A phenylalanine on a loop of the target, a bacterial guanylate kinase, was the most distinctive residue of this site, and the starting nanobody gathered framework and CDR side chains around its ring. All structures and outcomes below were predicted by a model, and none was measured.

Target: MTRPKRGVMIIVSAPSGAGKTTLCRELLKIVPALRFSVSYTTRPPRHREKNGKDYFFVSPEEFERMERRGEFIEREEIFGNLYGTSRKNIDSMLASGDDVLLDVDTRGAKNLKQALNEGIYVFILPPSLQALEERLKRRGSEDEPSMIRRLERAVDEINDNYWYDYIIFNDRVKTSVSVLQSIYVAEKNRRIRQLDKVAEVIRSKEAGRTDGKNYR

Starting nanobody: QVQLQESGGGLVQAGGSLRLSCAASGRTDDILNLGWFRQAPGKEREFVAAIHVEDGRTNYADSVKGRFTISRDNAKNTVYLQMNSLKPEDTAVYYCAALVPIGKRFTETYWGQGTQVTVSS

A model of the two together, with the target as the first chain:
Amino acid sequence: MTRPKRGVMIIVSAPSGAGKTTLCRELLKIVPALRFSVSYTTRPPRHREKNGKDYFFVSPEEFERMERRGEFIEREEIFGNLYGTSRKNIDSMLASGDDVLLDVDTRGAKNLKQALNEGIYVFILPPSLQALEERLKRRGSEDEPSMIRRLERAVDEINDNYWYDYIIFNDRVKTSVSVLQSIYVAEKNRRIRQLDKVAEVIRSKEAGRTDGKNYR
Amino acid sequence: QVQLQESGGGLVQAGGSLRLSCAASGRTDDILNLGWFRQAPGKEREFVAAIHVEDGRTNYADSVKGRFTISRDNAKNTVYLQMNSLKPEDTAVYYCAALVPIGKRFTETYWGQGTQVTVSS
Repeated sequence: MTRPKRGVMIIVSAPSGAGKTTLCRELLKIVPALRFSVSYTTRPPRHREKNGKDYFFVSPEEFERMERRGEFIEREEIFGNLYGTSRKNIDSMLASGDDVLLDVDTRGAKNLKQALNEGIYVFILPPSLQALEERLKRRGSEDEPSMIRRLERAVDEINDNYWYDYIIFNDRVKTSVSVLQSIYVAEKNRRIRQLDKVAEVIRSKEAGRTDGKNYR
Repeated sequence: QVQLQESGGGLVQAGGSLRLSCAASGRTDDILNLGWFRQAPGKEREFVAAIHVEDGRTNYADSVKGRFTISRDNAKNTVYLQMNSLKPEDTAVYYCAALVPIGKRFTETYWGQGTQVTVSS
């Protein structure tokens, strides 16, 4: 009863344009117990960023060594800088009792599922393929053949990721965040996570029976 | 709210040079990186080069190292891409891009309209 209970991991994935970043940000505001995973990066720290809190800042050589050792479930390149999600760091956070939110692509999600075989996997979709098409058109003035290919990839991505535990159609941010919060709260209360408390209640009743014996 | 305007694209023969410019305006105080991406017909948009605003560190895609140079004029909020030893494979629409933080953990990318670079053999 004194050991911290292993935290809950929520993994959120989405095709581009589905609004994943906004939903994750809003969820973190309303669920203070939920922690965002700390990523490794090769970019320089900004003047107020702290190593180990905002990111783990590492050299490109160190990042490459970690990657060769299979330490990242996901990597991403943004403006030539690398970002990586550490499997060991996530496991450590969960083991200490932290609930963790992960914003990863579908490859990272599959890798994490295989590596830890745990977590609550949530796939975020736009409310329709038409909405996705409109969002893609707005962000890049692409010709029709490129748009068709992107839509086909989006459909393939949905089909390839049917294994997710939950799907949210993100039309209104407030509603979608409420659904995410509901999933988190529900998963925290699964029977298997409450067994220690059930045992405490039973022991309390037994202790009460012992204490309740009176002299007569 | 960052606006980016590219210039300097055009037609050039293989082995030639071009210099692209990108002027940044609007809310430029928070920009982490300024850079260039390109998109050839039928291909995904790909990273070319970037410069970190705070310390001037640069990154290049392997395909352009040694041929392209990114630089920045702080006084004019302008980033440049000097493209030397151009190859037909460099033919693409080149997009200026700005990476801006959103809170502690997220970023957003702002894009210019793009400028066509065509390298003839």

Numbering runs sequentially along each chain, without an antibody scheme. Each step edited the current lead, initially the starting design.

## Step 1: Leu34→Trp/Gly35→Val/Pro101→Gln

In the binder, Leu34 and Gly35 of CDR1 grazed target Phe79, while Pro101 of CDR3 grazed target Arg46. What these edits did, basically, was sharply reduce predicted binding. The model could not place the variant reliably. Added bulk near Phe79 was one possible cause.

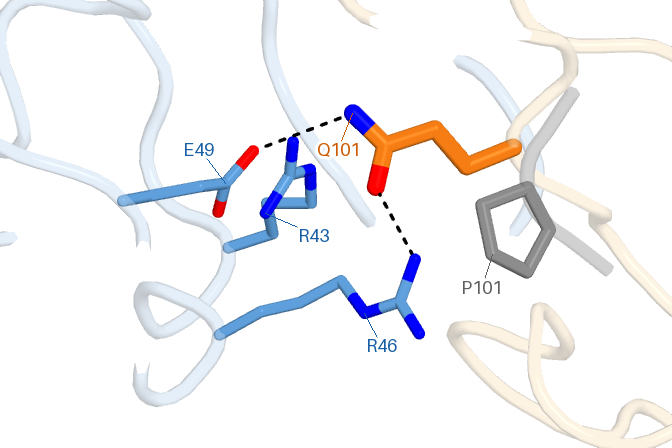
Pro101→Gln with target Arg43, Arg46 and Glu49; close-ups show old side chains in gray, new ones in orange and target residues in blue. Each close-up shows one of several predicted models, with close polar atoms joined by dashes; a bond that most other predictions lack is treated as absent in the text.

## Step 2: His52→Lys/Glu54→Leu/Phe106→Leu

In CDR2, His52 rested on target Pro44, and Glu54 brushed target Pro45, Arg46 and His47. CDR3's Phe106 packed against target Thr21, Cys24, Arg25 and Phe36. Together, the edits greatly weakened modelled binding. No dependable pose emerged, perhaps because two packing rings were lost at once.

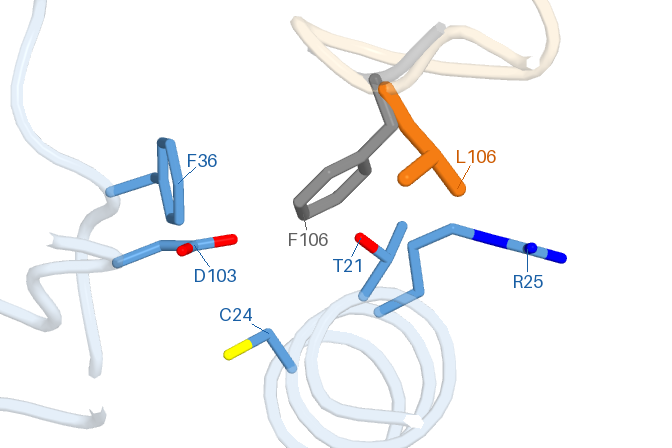
Phe106→Leu, overlaid on the lead's pose, with target Thr21, Cys24, Arg25, Phe36 and Asp103.

## Step 3: Asn33→Thr/Gly35→Ser

Binder Asn33 lay against target Phe79, which Gly35 only skimmed. Scored against the target, this variant showed a large loss in predicted affinity. Its placement was uncertain. Both new side chains were small, hinting that this part of CDR1 was sensitive to shape.

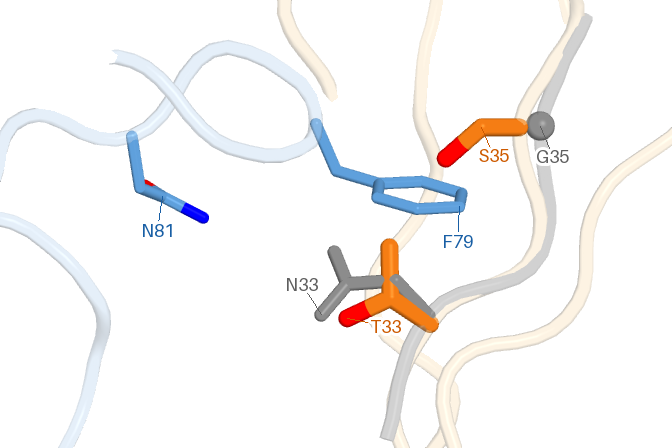
Asn33→Thr/Gly35→Ser, overlaid on the lead's pose, with target Phe79 and Asn81.

## Step 4: Leu99→Asp/Pro101→Ala/Phe106→Gly

In CDR3, Leu99 covered target Ile78 and Phe79, Pro101 skimmed target Arg46, and Phe106 sat between the target's Thr21 helix and Phe36. With these edits, the computed association seemed to deteriorate. No pose was convincing. A charge against hydrophobic residues and the removal of a ring were both plausible costs.

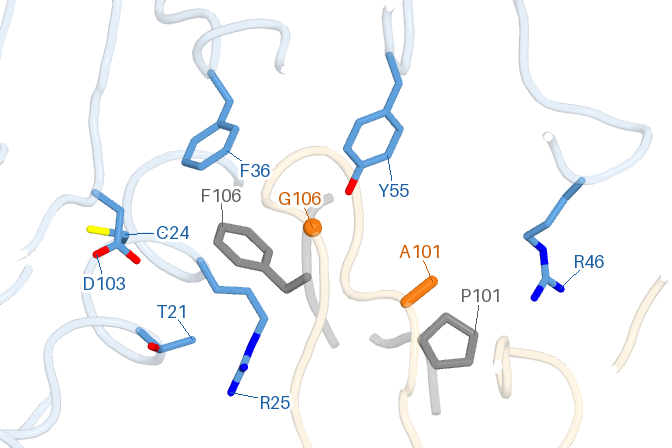
Phe106→Gly and Pro101→Ala with target Thr21, Cys24, Arg25, Phe36, Arg46, Tyr55 and Asp103.

## Step 5: Gly35→Leu/Lys104→Gly

Binder Gly35 bordered target Phe79, and Lys104 of CDR3 formed a salt bridge with target Asp54. Benchmarked against the current lead, the variant ranked far lower for predicted binding. With its pose unresolved, crowding at position 35 could not be separated from loss of the charge pair.

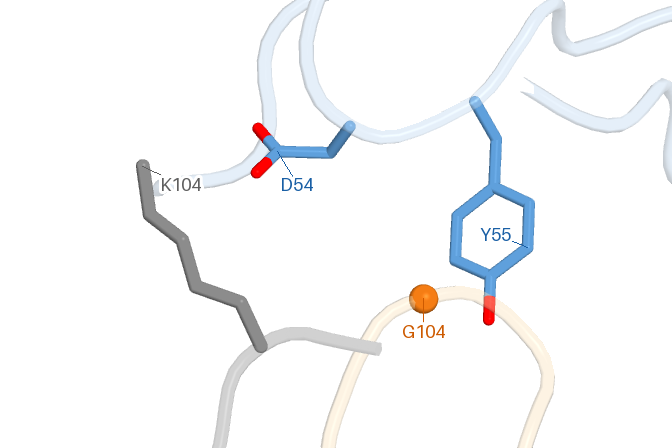
Lys104→Gly, overlaid on the lead's pose, with target Asp54 and Tyr55.

## Step 6: Glu54→Ser/Ala97→Leu/Arg105→Lys

Binder Glu54 lightly touched the target's Arg46 loop, and Ala97 met target Phe79. Arg105 packed on target Phe36 and Asp54 and hydrogen-bonded to the backbone of Lys53 and Asp54. In this binder, the edits severely reduced expected binding. The model found no reliable fit. Leucine may have crowded Phe79, and lysine offers fewer hydrogen bonds than arginine.

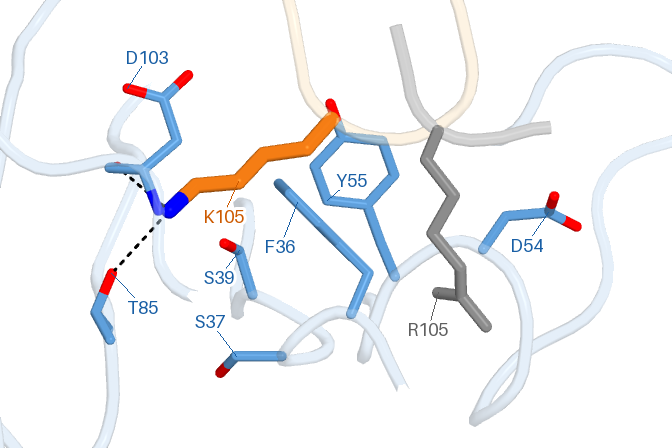
Arg105→Lys with target Phe36, Ser37, Ser39, Asp54, Tyr55, Thr85 and Asp103.

## Step 7: Lys104→Arg

Binder Lys104 paired with target Asp54. This edit left predicted binding about as it was. Arginine made the same salt bridge, so either positive side chain apparently served. The lead kept lysine.

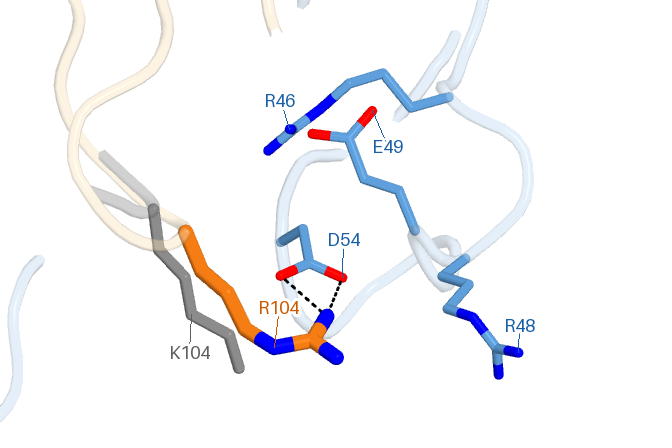
Lys104→Arg with target Arg46, Arg48, Glu49 and Asp54.

## Step 8: Arg57→Lys/Gly103→Trp

Arg57 of CDR2 leaned on target Pro44, while Gly103 of CDR3 had no steady contact. The pair greatly strengthened modelled binding, and the variant became the current lead.

Lys57 only brushed Pro44, but Trp103 packed against target Arg25, Leu28 and Lys29. Binder Arg105 traded its backbone hydrogen bonds at target Lys53 and Asp54 for one at Ser37. A broad indole suits leucine and the aliphatic stems of basic residues, making tryptophan the likelier contributor, although neither edit was tested alone.

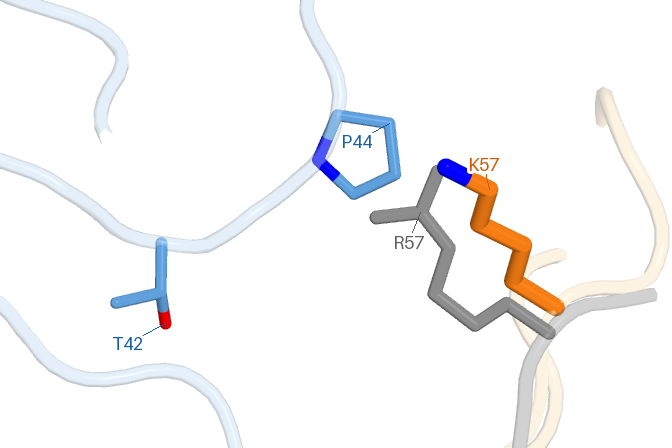
Arg57→Lys with target Thr42 and Pro44.

## Step 9: Gly35→Tyr

Binder Gly35 made only glancing contact with target Phe79. The variant showed a steep loss in computed affinity and had no trustworthy pose. As a lone edit, it implicated position 35 directly: the absence of a side chain probably left room for the target's ring.

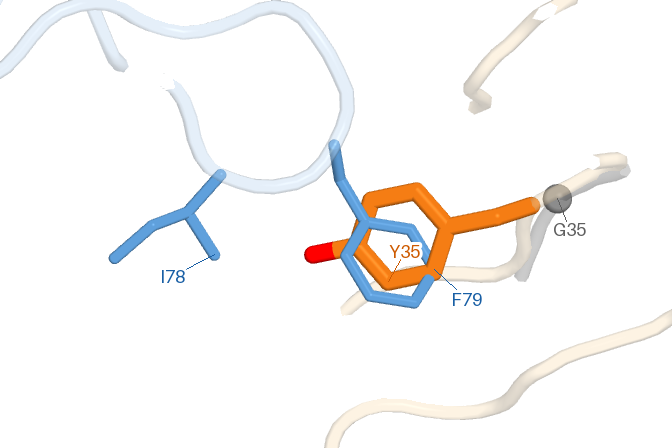
Gly35→Tyr, overlaid on the lead's pose, with target Ile78 and Phe79.

## Step 10: Leu34→Phe/Gly35→Lys

Both CDR1 residues lay at the margin of target Phe79. With these edits, the predicted association seemed to deteriorate badly, and no pose stood out. Variants with valine, serine, leucine, tyrosine or lysine at position 35 had now all fared poorly, consistent with a need for glycine.

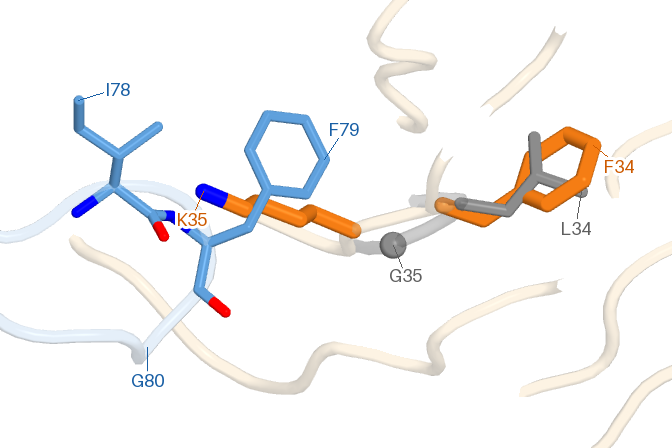
Gly35→Lys/Leu34→Phe, overlaid on the lead's pose, with target Ile78, Phe79 and Gly80.

## Step 11: Phe106→Tyr

Binder Phe106 touched target Thr21, Cys24, Arg25, Leu28 and Phe36. Against the current lead, the variant ranked higher for predicted binding and replaced it.

Tyr106 packed on target Thr21, Phe36 and Asp103 and hydrogen-bonded to that aspartate. Binder Trp103 gained target Cys24 and Phe36, and Lys104 also reached Phe36. The new bond and repacking apparently outweighed lost framework contacts with target Ser146, Arg149 and Arg153.

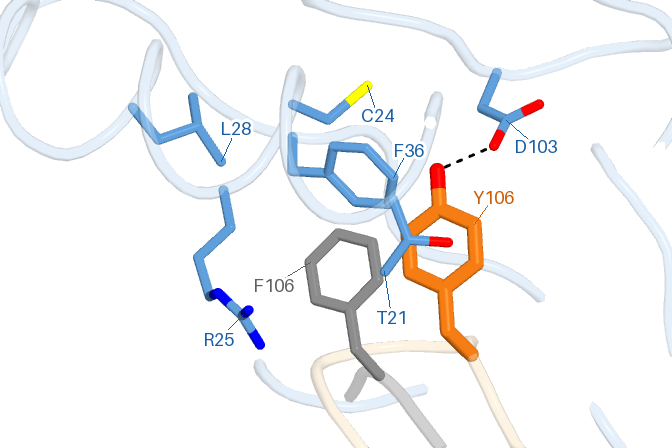
Phe106→Tyr with target Thr21, Cys24, Arg25, Leu28, Phe36 and Asp103.

## Step 12: His52→Phe

Binder His52 lay on target Pro44. The edit did not appreciably alter expected binding and was not kept. Phenylalanine covered the same proline, suggesting that either flat ring would do. A new salt bridge between binder Glu108 and target Arg139 brought no evident benefit.

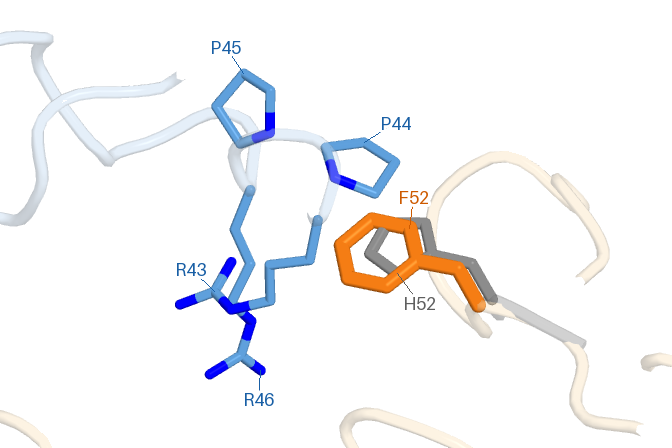
His52→Phe with target Arg43, Pro44, Pro45 and Arg46.

## Step 13: Asp30→Ser

Asp30 of CDR1 just reached target Arg46. What the edit did, basically, was leave predicted binding as it was. Serine made no lasting contact, so this peripheral position probably contributed little. The lead retained aspartate.

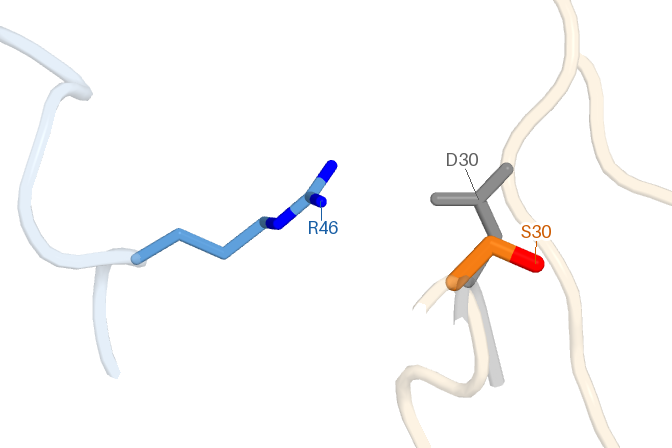
Asp30→Ser with target Arg46.

## Step 14: Tyr106→Lys

Binder Tyr106 packed on target Thr21, Phe36 and Asp103, hydrogen-bonding to the last. This edit drastically weakened modelled binding.

Lysine formed a salt bridge with target Asp103, but lost Phe36 and came close to the like charge of target Lys20. Repulsion and lost aromatic packing probably outweighed both the bridge and new contacts from binder Glu54 and Arg105.

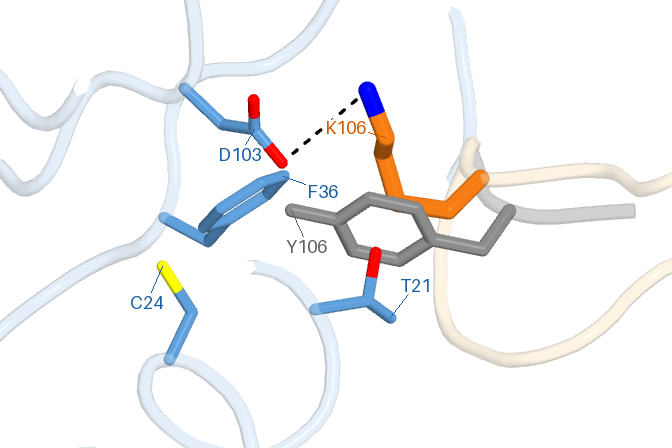
Tyr106→Lys with target Thr21, Cys24, Phe36 and Asp103.

## Step 15: Leu32→Ala/Tyr106→Leu/Thr109→Ser

Leu32 of CDR1 packed on target Arg43 and Arg46. In CDR3, Tyr106 bonded to target Asp103 and Thr109 touched target Phe79. The variant showed a large loss in predicted affinity.

Ala32 and Ser109 kept only faint contacts. Leu106 retained tyrosine's neighbours without the hydrogen bond, and binder Trp103 lost target Cys24 and Phe36. Shrinking three side chains likely loosened the fit in several places.

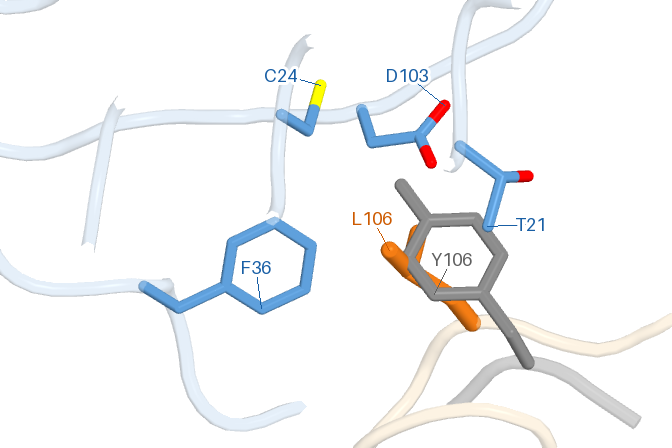
Tyr106→Leu with target Thr21, Cys24, Phe36 and Asp103.

## Step 16: Leu32→Tyr/Arg105→Ile/Tyr106→Leu

Binder Leu32 rested on target Arg43 and Arg46, and Tyr106 bonded to target Asp103. Arg105 packed on target Phe36 and Tyr55, formed a salt bridge with Glu74 and bonded to the backbone of Asp103. With these edits, the computed association seemed to deteriorate sharply. The pose was indeterminate, but two hydrocarbon side chains were presumably poor partners for this acidic patch.

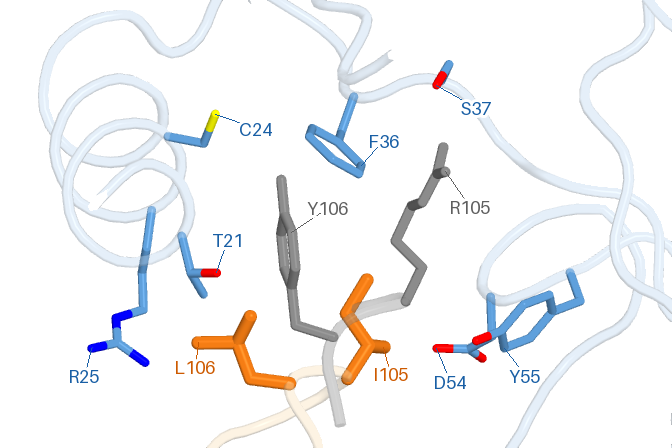
Arg105→Ile/Tyr106→Leu, overlaid on the lead's pose, with target Thr21, Cys24, Arg25, Phe36, Ser37, Asp54 and Tyr55.

## Step 17: Asn33→Phe/Asp55→Thr/Tyr106→Phe

Binder Asn33 touched target Phe79, Asp55 of CDR2 touched target Pro44, and Tyr106 held its bond to target Asp103. Against the current lead, the variant ranked higher for predicted binding and took its place.

Phe33 bridged target Arg43 and Phe79, while Thr55 only skimmed Pro44 and Pro45. Phe106 gave up the hydrogen bond but added target Lys20 and Cys24. Binder Arg105 gained a salt bridge with target Asp103, and His52 gained a bond to the Pro44 backbone as Asn59 lost one to the Phe79 backbone. Since tyrosine had beaten phenylalanine in step 11, the other edits may have supplied the gain, though none was isolated.

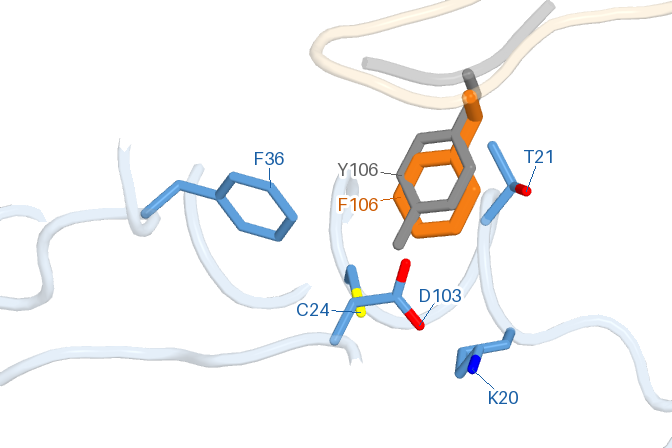
Tyr106→Phe with target Lys20, Thr21, Cys24, Phe36 and Asp103.

## The resulting design

The step 17 variant was the best overall, with a confidently modelled interface and far better predicted binding than the start. It carried Asn33→Phe/Asp55→Thr/Arg57→Lys/Gly103→Trp.

Final nanobody: QVQLQESGGGLVQAGGSLRLSCAASGRTDDILFLGWFRQAPGKEREFVAAIHVETGKTNYADSVKGRFTISRDNAKNTVYLQMNSLKPEDTAVYYCAALVPIWKRFTETYWGQGTQVTVSS

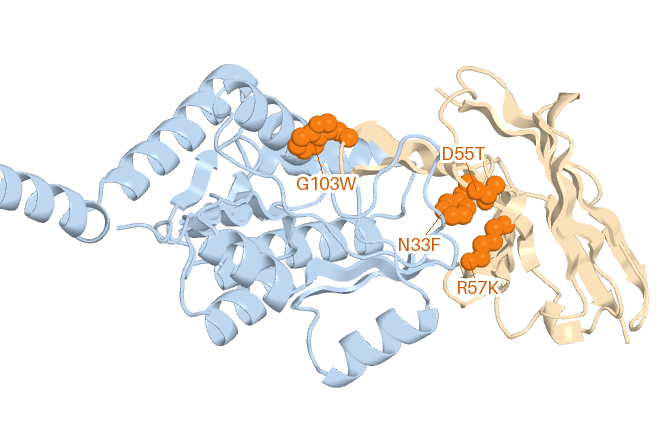
The whole final complex, with the target pale blue, the binder pale orange and side chains that differ from the start as orange spheres.

## What this target wants

Around target Phe79, the predictions favored a largely hydrophobic cradle of binder Phe33, Phe37, Phe47, Ala50, Ala97, Leu99 and Thr109, with glycine at 35. Against the target's Thr21–Leu28 helix and Phe36, they favored tryptophan at binder position 103 and phenylalanine or tyrosine at 106.

The best designs kept binder Arg105, which ended up paired with target Glu74, Glu76 and Asp103. They also kept Leu32 against target Arg43 and Arg46, and position 52 accepted either histidine or phenylalanine over target Pro44.

The predictions most clearly disfavored a side chain at binder position 35 and a positive charge at 106, beside target Lys20. Shrinking the packing residues or replacing Arg105 also looked unfavorable, though those edits were only tried in combinations.